# Editing a minibinder against a thioesterase domain-containing protein

The target is a thioesterase domain-containing protein from Candidatus Giovannonibacteria: MIEVIDMKKEKSFQDYFPGNGCAGCGPANKTAHGHRIKTRWGSKPALETICEWKPALHPACRAGRPGTLHGGCAISLMDCNSIWTAIAARYEFEGRPFGSKPIIYYVTAGLKEPCKFIRPLPLDADHLTILSKVMEMHEKSGTCVLYSEIVVKGIKYAETGVIAVRVKPDKKENWGWIHPTQKK

The starting design is a 66-residue minibinder: MRRRLTEADLERLKELARAGDGDDDDFFLLMMELFDDNWEELWGSPEFQDAFDLVWRRRWRAVRRR

Here is the predicted structure of the unmutated complex.
Amino acid sequence: MIEVIDMKKEKSFQDYFPGNGCAGCGPANKTAHGHRIKTRWGSKPALETICEWKPALHPACRAGRPGTLHGGCAISLMDCNSIWTAIAARYEFEGRPFGSKPIIYYVTAGLKEPCKFIRPLPLDADHLTILSKVMEMHEKSGTCVLYSEIVVKGIKYAETGVIAVRVKPDKKENWGWIHPTQKK
Amino acid sequence: MRRRLTEADLERLKELARAGDGDDDDFFLLMMELFDDNWEELWGSPEFQDAFDLVWRRRWRAVRRR
Repeated sequence: MIEVIDMKKEKSFQDYFPGNGCAGCGPANKTAHGHRIKTRWGSKPALETICEWKPALHPACRAGRPGTLHGGCAISLMDCNSIWTAIAARYEFEGRPFGSKPIIYYVTAGLKEPCKFIRPLPLDADHLTILSKVMEMHEKSGTCVLYSEIVVKGIKYAETGVIAVRVKPDKKENWGWIHPTQKK
Repeated sequence: MRRRLTEADLERLKELARAGDGDDDDFFLLMMELFDDNWEELWGSPEFQDAFDLVWRRRWRAVRRR
């Protein structure tokens, strides 16, 4: 098997939560503005993730500049891929099966330096590759320091530092993660 | 947990940010405790934002060295 990456056949992190309606990551967001990213472990499981995303399937993500992806969409891709990386890494850190209860929730506390649009992101690319890496996982708080980038054909186009914080167990849960077939 | 943000909380966050003890997890624990009930007031505080940026730069420098 030369296709070392059979990533499109593996269940993505988001597929465990088919009722999630988030604009960036929700499988249930079928609107023109739903990005529906699919995040999977990359070359270093538990530390690095990858998402391949096809701009042609998302015509609503156009910037005013012709042929260019909207910057907000680019941010959304890195934001959500980072959050699902933090969630998945925390399950690994705790030695728990992915998706097991109690559900691990993260929110983005900040997009931080380095945070840059390095090159205009092309809509005519076959795909964009979003790479996220856990830089640090804090034992007690669960706070996760991450680095994310968007790459096209091996060239970096955008990047950001991300700080993701865990939602406390005694707060609201199930934010948009209700499975559509199990809605009450 | 009705955790109202106080001036003492802001002073503690600033103290933790400036001290830089360990891996800064105590800063993050207090921030997490305050977050959901005080989001707008906390994030709107320049004092908090300065402390948060100091901690971020310290964490980033520590992890990129590896």

Binder helices 2 and 3 lie against the target's strands and adjoining loops. The site has a nonpolar stretch, including Val107, Ala109, Val145 and Ile163, along with polar residues such as Lys112, Glu136, His138 and Lys168. Every target residue named here is numbered above 100, and lower numbers belong to the binder.

Nothing was measured; all structures and outcomes are computed predictions.

## 1. F52L

Binder Phe52, in helix 3, rests against target Ala109, Lys112 and Ile163. Is the F52L design predicted to be a stronger or a weaker binder than the starting design?

A stronger one, and it becomes the current lead. Leu52 keeps Lys112 and Ile163 but gives up Ala109. Binder Met32 gains contact with target Val165, while Asp25 loses a hydrogen bond to the Ser141 backbone. The smaller nonpolar side chain may let the helices settle more comfortably.

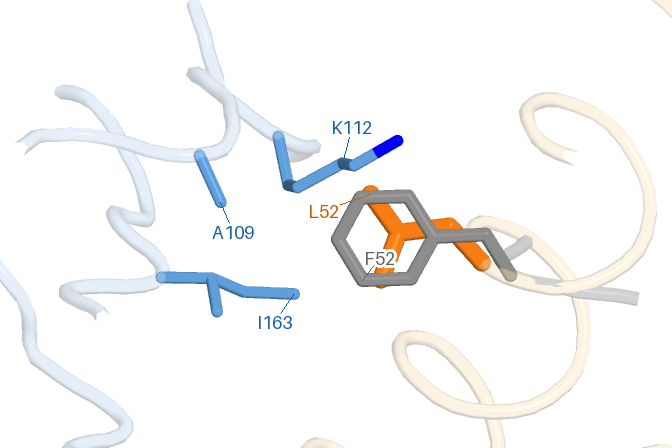
F52L is shown with the old side chain in gray, the new one in orange, and target Ala109, Lys112 and Ile163 in blue. The close-ups each come from a single predicted structure, whose polar contacts are dashed; a bond that most other predictions lack is treated as absent in the text.

## 2. L52M

Binder Leu52 touches target Lys112 and Ile163. Is predicted binding worse after L52M than in the current lead?

Yes, far worse. Met52 retains Ile163 but loses Lys112. A flexible, unbranched chain probably fills this space less well than leucine.

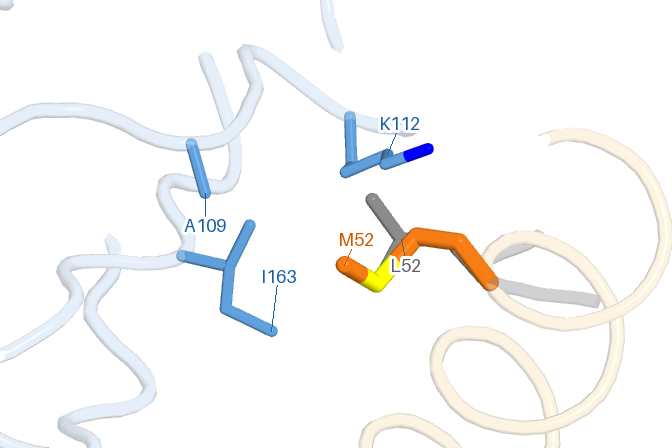
L52M is shown with target Ala109, Lys112 and Ile163.

## 3. L52A

L52A replaces the same leucine, which lies against target Lys112 and Ile163, with alanine. Does this leave predicted affinity intact?

No, it drops sharply, and the binder cannot be placed reliably on the target. A methyl group is probably too short to supply leucine's packing.

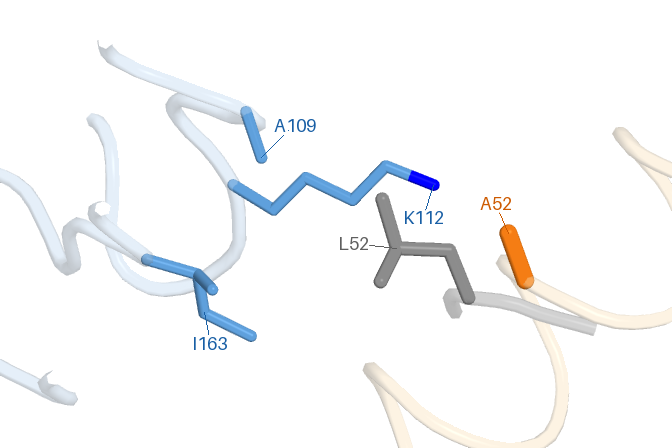
L52A is shown with target Ala109, Lys112 and Ile163.

## 4. D53Y

Binder Asp53, in helix 3, forms a salt bridge with target Lys112. Is D53Y a gain or a loss for modelled binding?

Seemingly a large loss. No dependable bound arrangement emerges, so the cause is uncertain. The bulky ring may fit poorly where a short polar group meets the lysine.

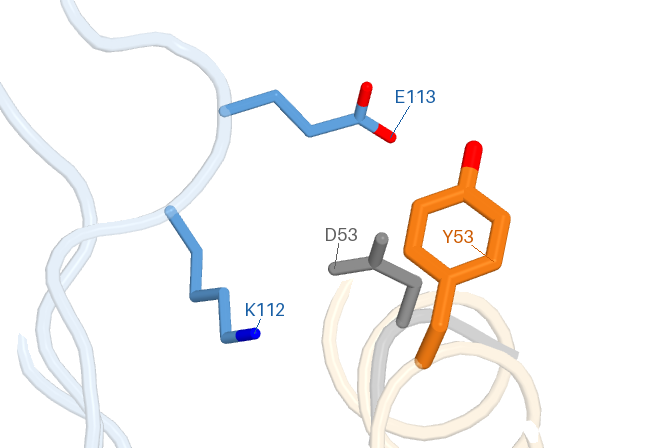
D53Y is shown with target Lys112 and Glu113.

## 5. D36P

Binder Asp36, in helix 2, hydrogen-bonds to the backbone of target Lys168 and touches Lys171. How is the D36P design expected to bind compared with the current lead?

Much more weakly, and its position on the target is unresolved. Proline cannot make aspartate's hydrogen bond and, lacking a backbone amide hydrogen, may also distort the helix.

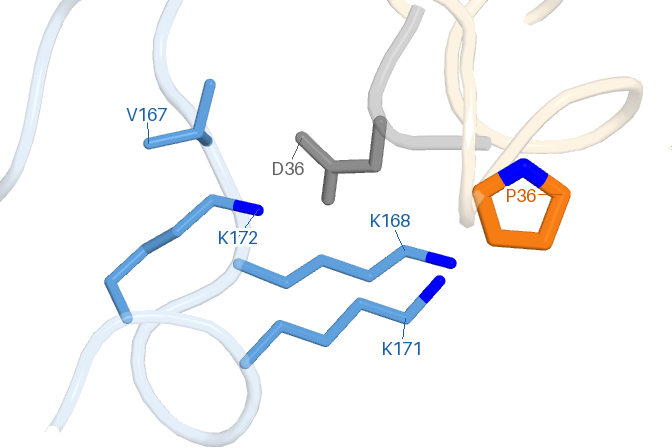
D36P, laid onto the earlier design's pose, is shown with target Val167, Lys168, Lys171 and Lys172.

## 6. W60Y

Binder Trp60, in helix 3, covers target Pro114, Met135 and Tyr147. Which better describes the W60Y prediction: stronger binding than the current lead, or weaker?

Weaker. Tyr60 leaves that patch, hydrogen-bonding to target Glu136 and His138 and touching Val145. Among other shifts, binder Asp23 loses its hold on His138, and Arg64 gains a salt bridge with target Glu113. The new polar contacts apparently do not repay the loss of tryptophan's broad nonpolar packing.

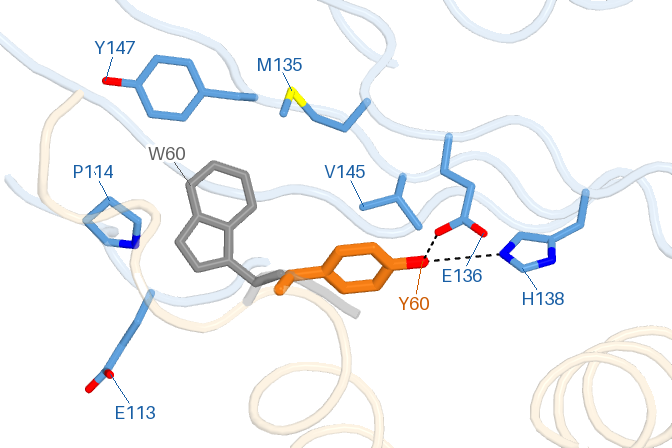
W60Y is shown with target residues including Pro114, Met135, Glu136, His138 and Tyr147.

## 7. V63L

Binder Val63, late in helix 3, sits against target Met135 and Glu136. Is the design predicted to bind worse than the current lead after V63L?

Yes, it is. Leu63 keeps both partners, and some contacts appear elsewhere, though binder Asp23 loses a backbone hydrogen bond to target His138. These contacts do not clearly explain the decline.

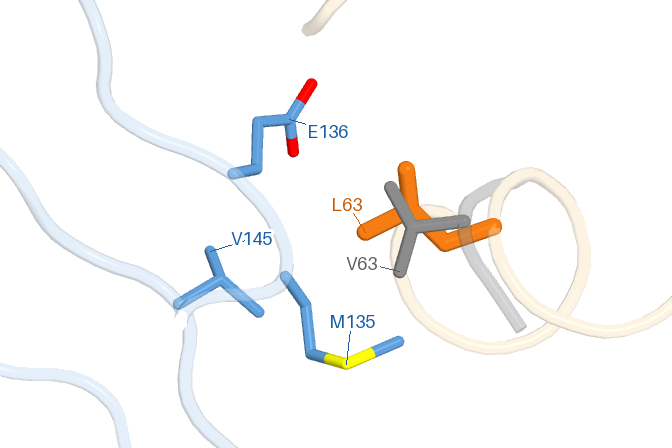
V63L is shown with target Met135, Glu136 and Val145.

## 8. D25E

In the current lead, binder Asp25 in helix 2 lightly brushes target His138, Lys140 and Ser141. Does D25E leave computed affinity unchanged?

No, it increases, and F52L/D25E becomes the current lead. Glu25 hydrogen-bonds to His138, Ser141 and the backbone of Lys140 and Ser141, while binder Met32 gains contact with target Arg166. The extra methylene probably carries the same negative charge far enough to engage the loop's hydrogen-bond donors.

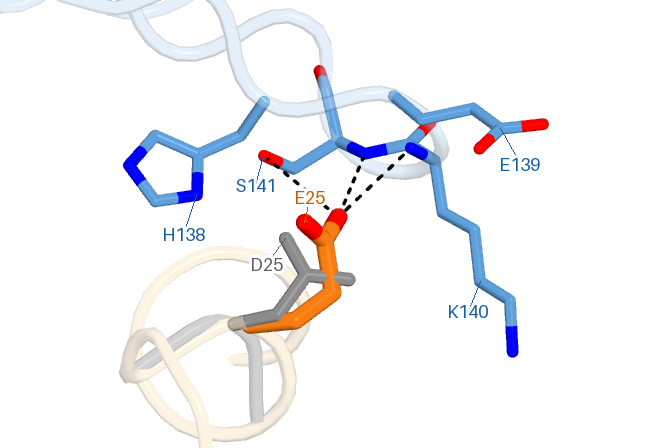
D25E is shown with target His138, Glu139, Lys140 and Ser141.

## 9. F35L

Binder Phe35, in helix 2, lies across target Val107, Ala109 and Val165. Would you expect F35L to be a gain or a loss for predicted binding?

Seemingly a large loss. Leu35 reaches only Val165, and binder Met32 loses target Val165 and Arg166. Although binder Trp39 and Trp43 pick up Val107 and Ala109, this patch appears to need the breadth of the phenyl ring.

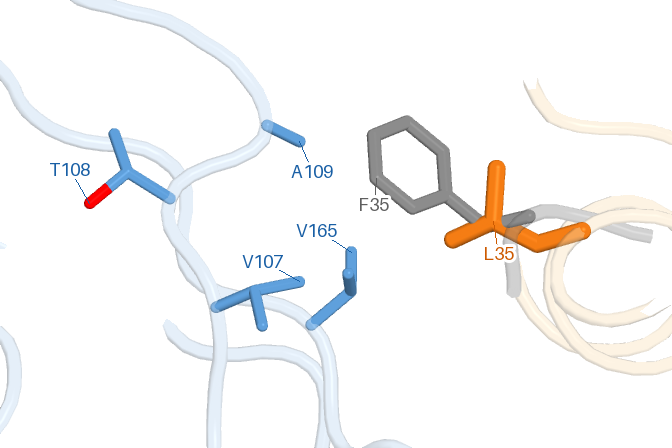
F35L is shown with target Val107, Thr108, Ala109 and Val165.

## 10. W39E

Binder Trp39, in helix 2, has no consistent partner on the target. How does modelled binding of the W39E design compare with the current lead?

It is weaker. Glu39 finds no regular partner either. Binder Asp36 gains a salt bridge with target Lys172, but Met32 loses Val165 and Arg166, and Leu52 loses Ile163. The tryptophan may help indirectly by holding the helices in position.

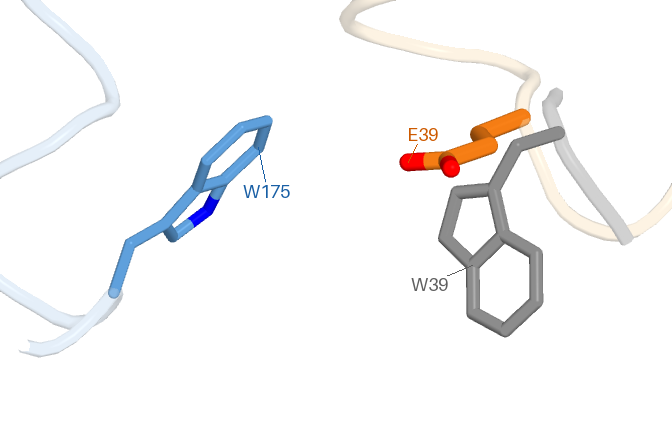
W39E is shown with target Trp175.

## 11. W43F

Binder Trp43, in helix 2, hydrogen-bonds to the backbone of target Ala109. Is the W43F design predicted to be a stronger or a weaker binder than the current lead?

Neither; the two are about equivalent, and Trp43 stays. Phe43 cannot donate that hydrogen bond but rests against Ala109, which may compensate.

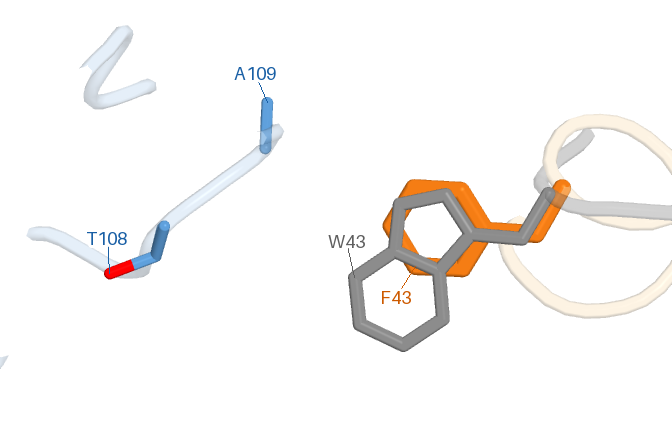
W43F is shown with target Thr108 and Ala109.

## 12. R59K

Binder Arg59, in helix 3, makes a salt bridge with target Glu136. Is computed binding worse after R59K than in the current lead?

Yes, much worse, and no trustworthy arrangement of the complex results. Since lysine keeps the charge, arginine's longer reach and its ability to form paired hydrogen bonds probably matter.

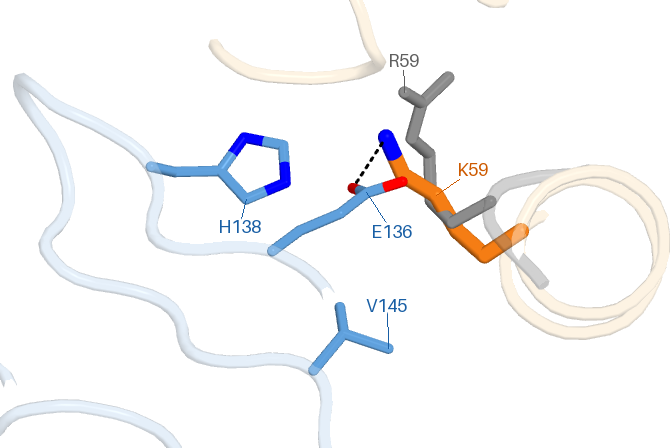
R59K is shown with target Glu136, His138 and Val145.

## 13. D53T

Binder Asp53 pairs with the positive charge of target Lys112. Does D53T leave predicted affinity intact?

Yes, it is about the same, and the current lead keeps Asp53. Thr53 hydrogen-bonds to Lys112, and new contacts elsewhere include binder Leu52 with target Ala109. Taken with D53Y, this suggests that a compact polar side chain matters more here than the charge itself.

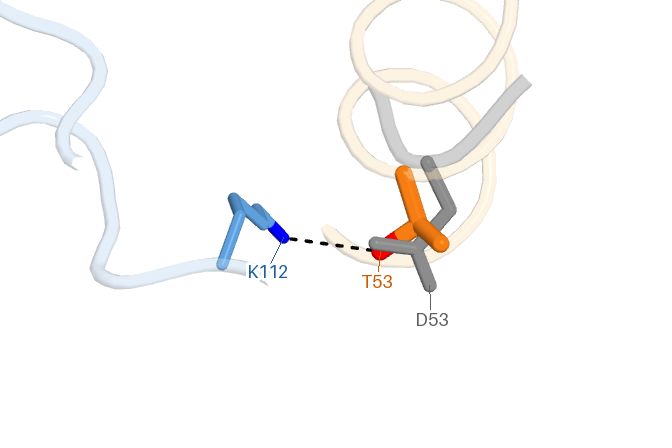
D53T is shown with target Lys112.

## 14. L29A

Binder Leu29, in helix 2, leans on target Lys140 and Ser141. Is L29A a gain or a loss for modelled binding?

Seemingly a loss. Ala29 only grazes Ser141, and binder Asp23 stops packing against target His138. Leucine's length probably helps seat the helix against this loop.

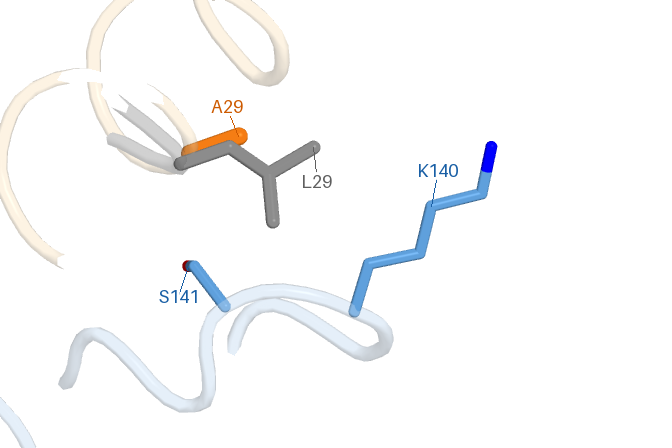
L29A is shown with target Lys140 and Ser141.

## 15. L52R

Binder Leu52 contacts target Lys112 and Ile163. How is the L52R design expected to bind compared with the current lead?

Far more weakly, with no reliable placement on the target. Arginine would bring a long, positively charged side chain next to a lysine and a nonpolar isoleucine, a likely mismatch in both charge and shape.

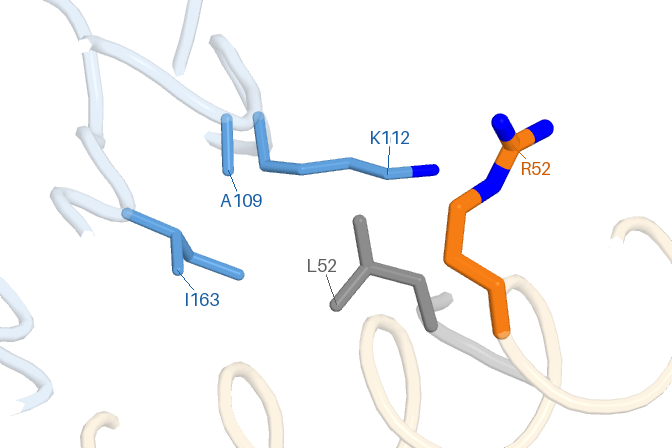
L52R is shown with target Ala109, Lys112 and Ile163.

## 16. E33M

Binder Glu33, in helix 2, hydrogen-bonds through its backbone to target Lys168. Which better describes the E33M prediction: stronger binding than the current lead, or weaker?

Much weaker. Met33 makes no lasting target contact, and binder Met32 loses target Arg166, although Asp36 gains packing with Lys168. A backbone bond does not itself require glutamate, so the cause may be lost attraction to this lysine-rich loop.

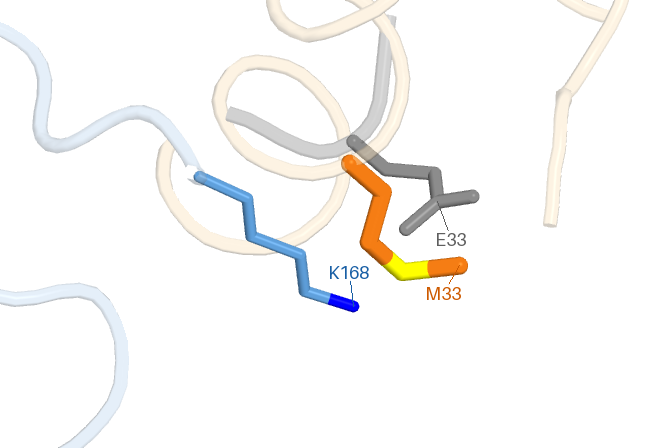
E33M is shown with target Lys168.

## What this target wants from a binder

The best design overall is F52L/D25E, predicted to bind far better than the starting design: MRRRLTEADLERLKELARAGDGDDEDFFLLMMELFDDNWEELWGSPEFQDALDLVWRRRWRAVRRR

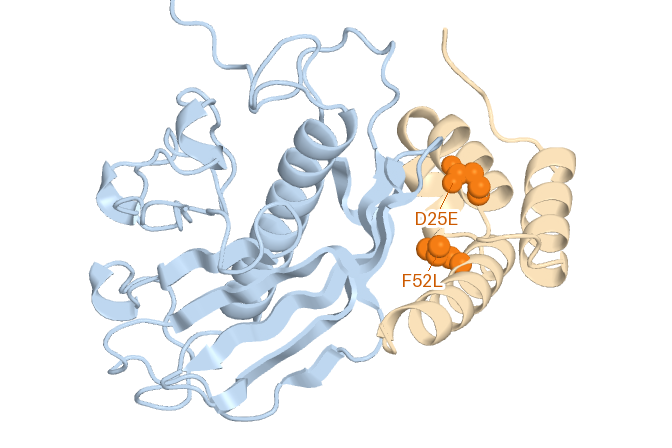
The whole final complex is shown with the target in pale blue, the binder in pale orange, and the side chains that differ from the start as orange spheres.

Across the target's strands, the predictions favor nonpolar side chains sized to each patch: leucine at binder position 52 against Lys112 and Ile163, phenylalanine at 35 over Val107, Ala109 and Val165, and tryptophan at 60 on Pro114, Met135 and Tyr147. Binder Phe28, Met32 and Trp56 also pack into the modelled interface, though no edit tests them.

Around this core, they favor glutamate at 25 and leucine at 29 for the target's His138 to Ser141 segment, arginine at 59 for Glu136, and the acidic Glu33 and Asp36 near Lys168. Position 53 accepts aspartate or threonine, and position 43 accepts tryptophan or phenylalanine.

The predictions argue against shrinking the side chains at 29, 35 or 60, enlarging Val63, or placing proline at 36, tyrosine at 53, or methionine, alanine or arginine at 52. They also discourage assuming that lysine can stand in for arginine, or that a residue such as Trp39 is dispensable because it lacks a direct partner on the target.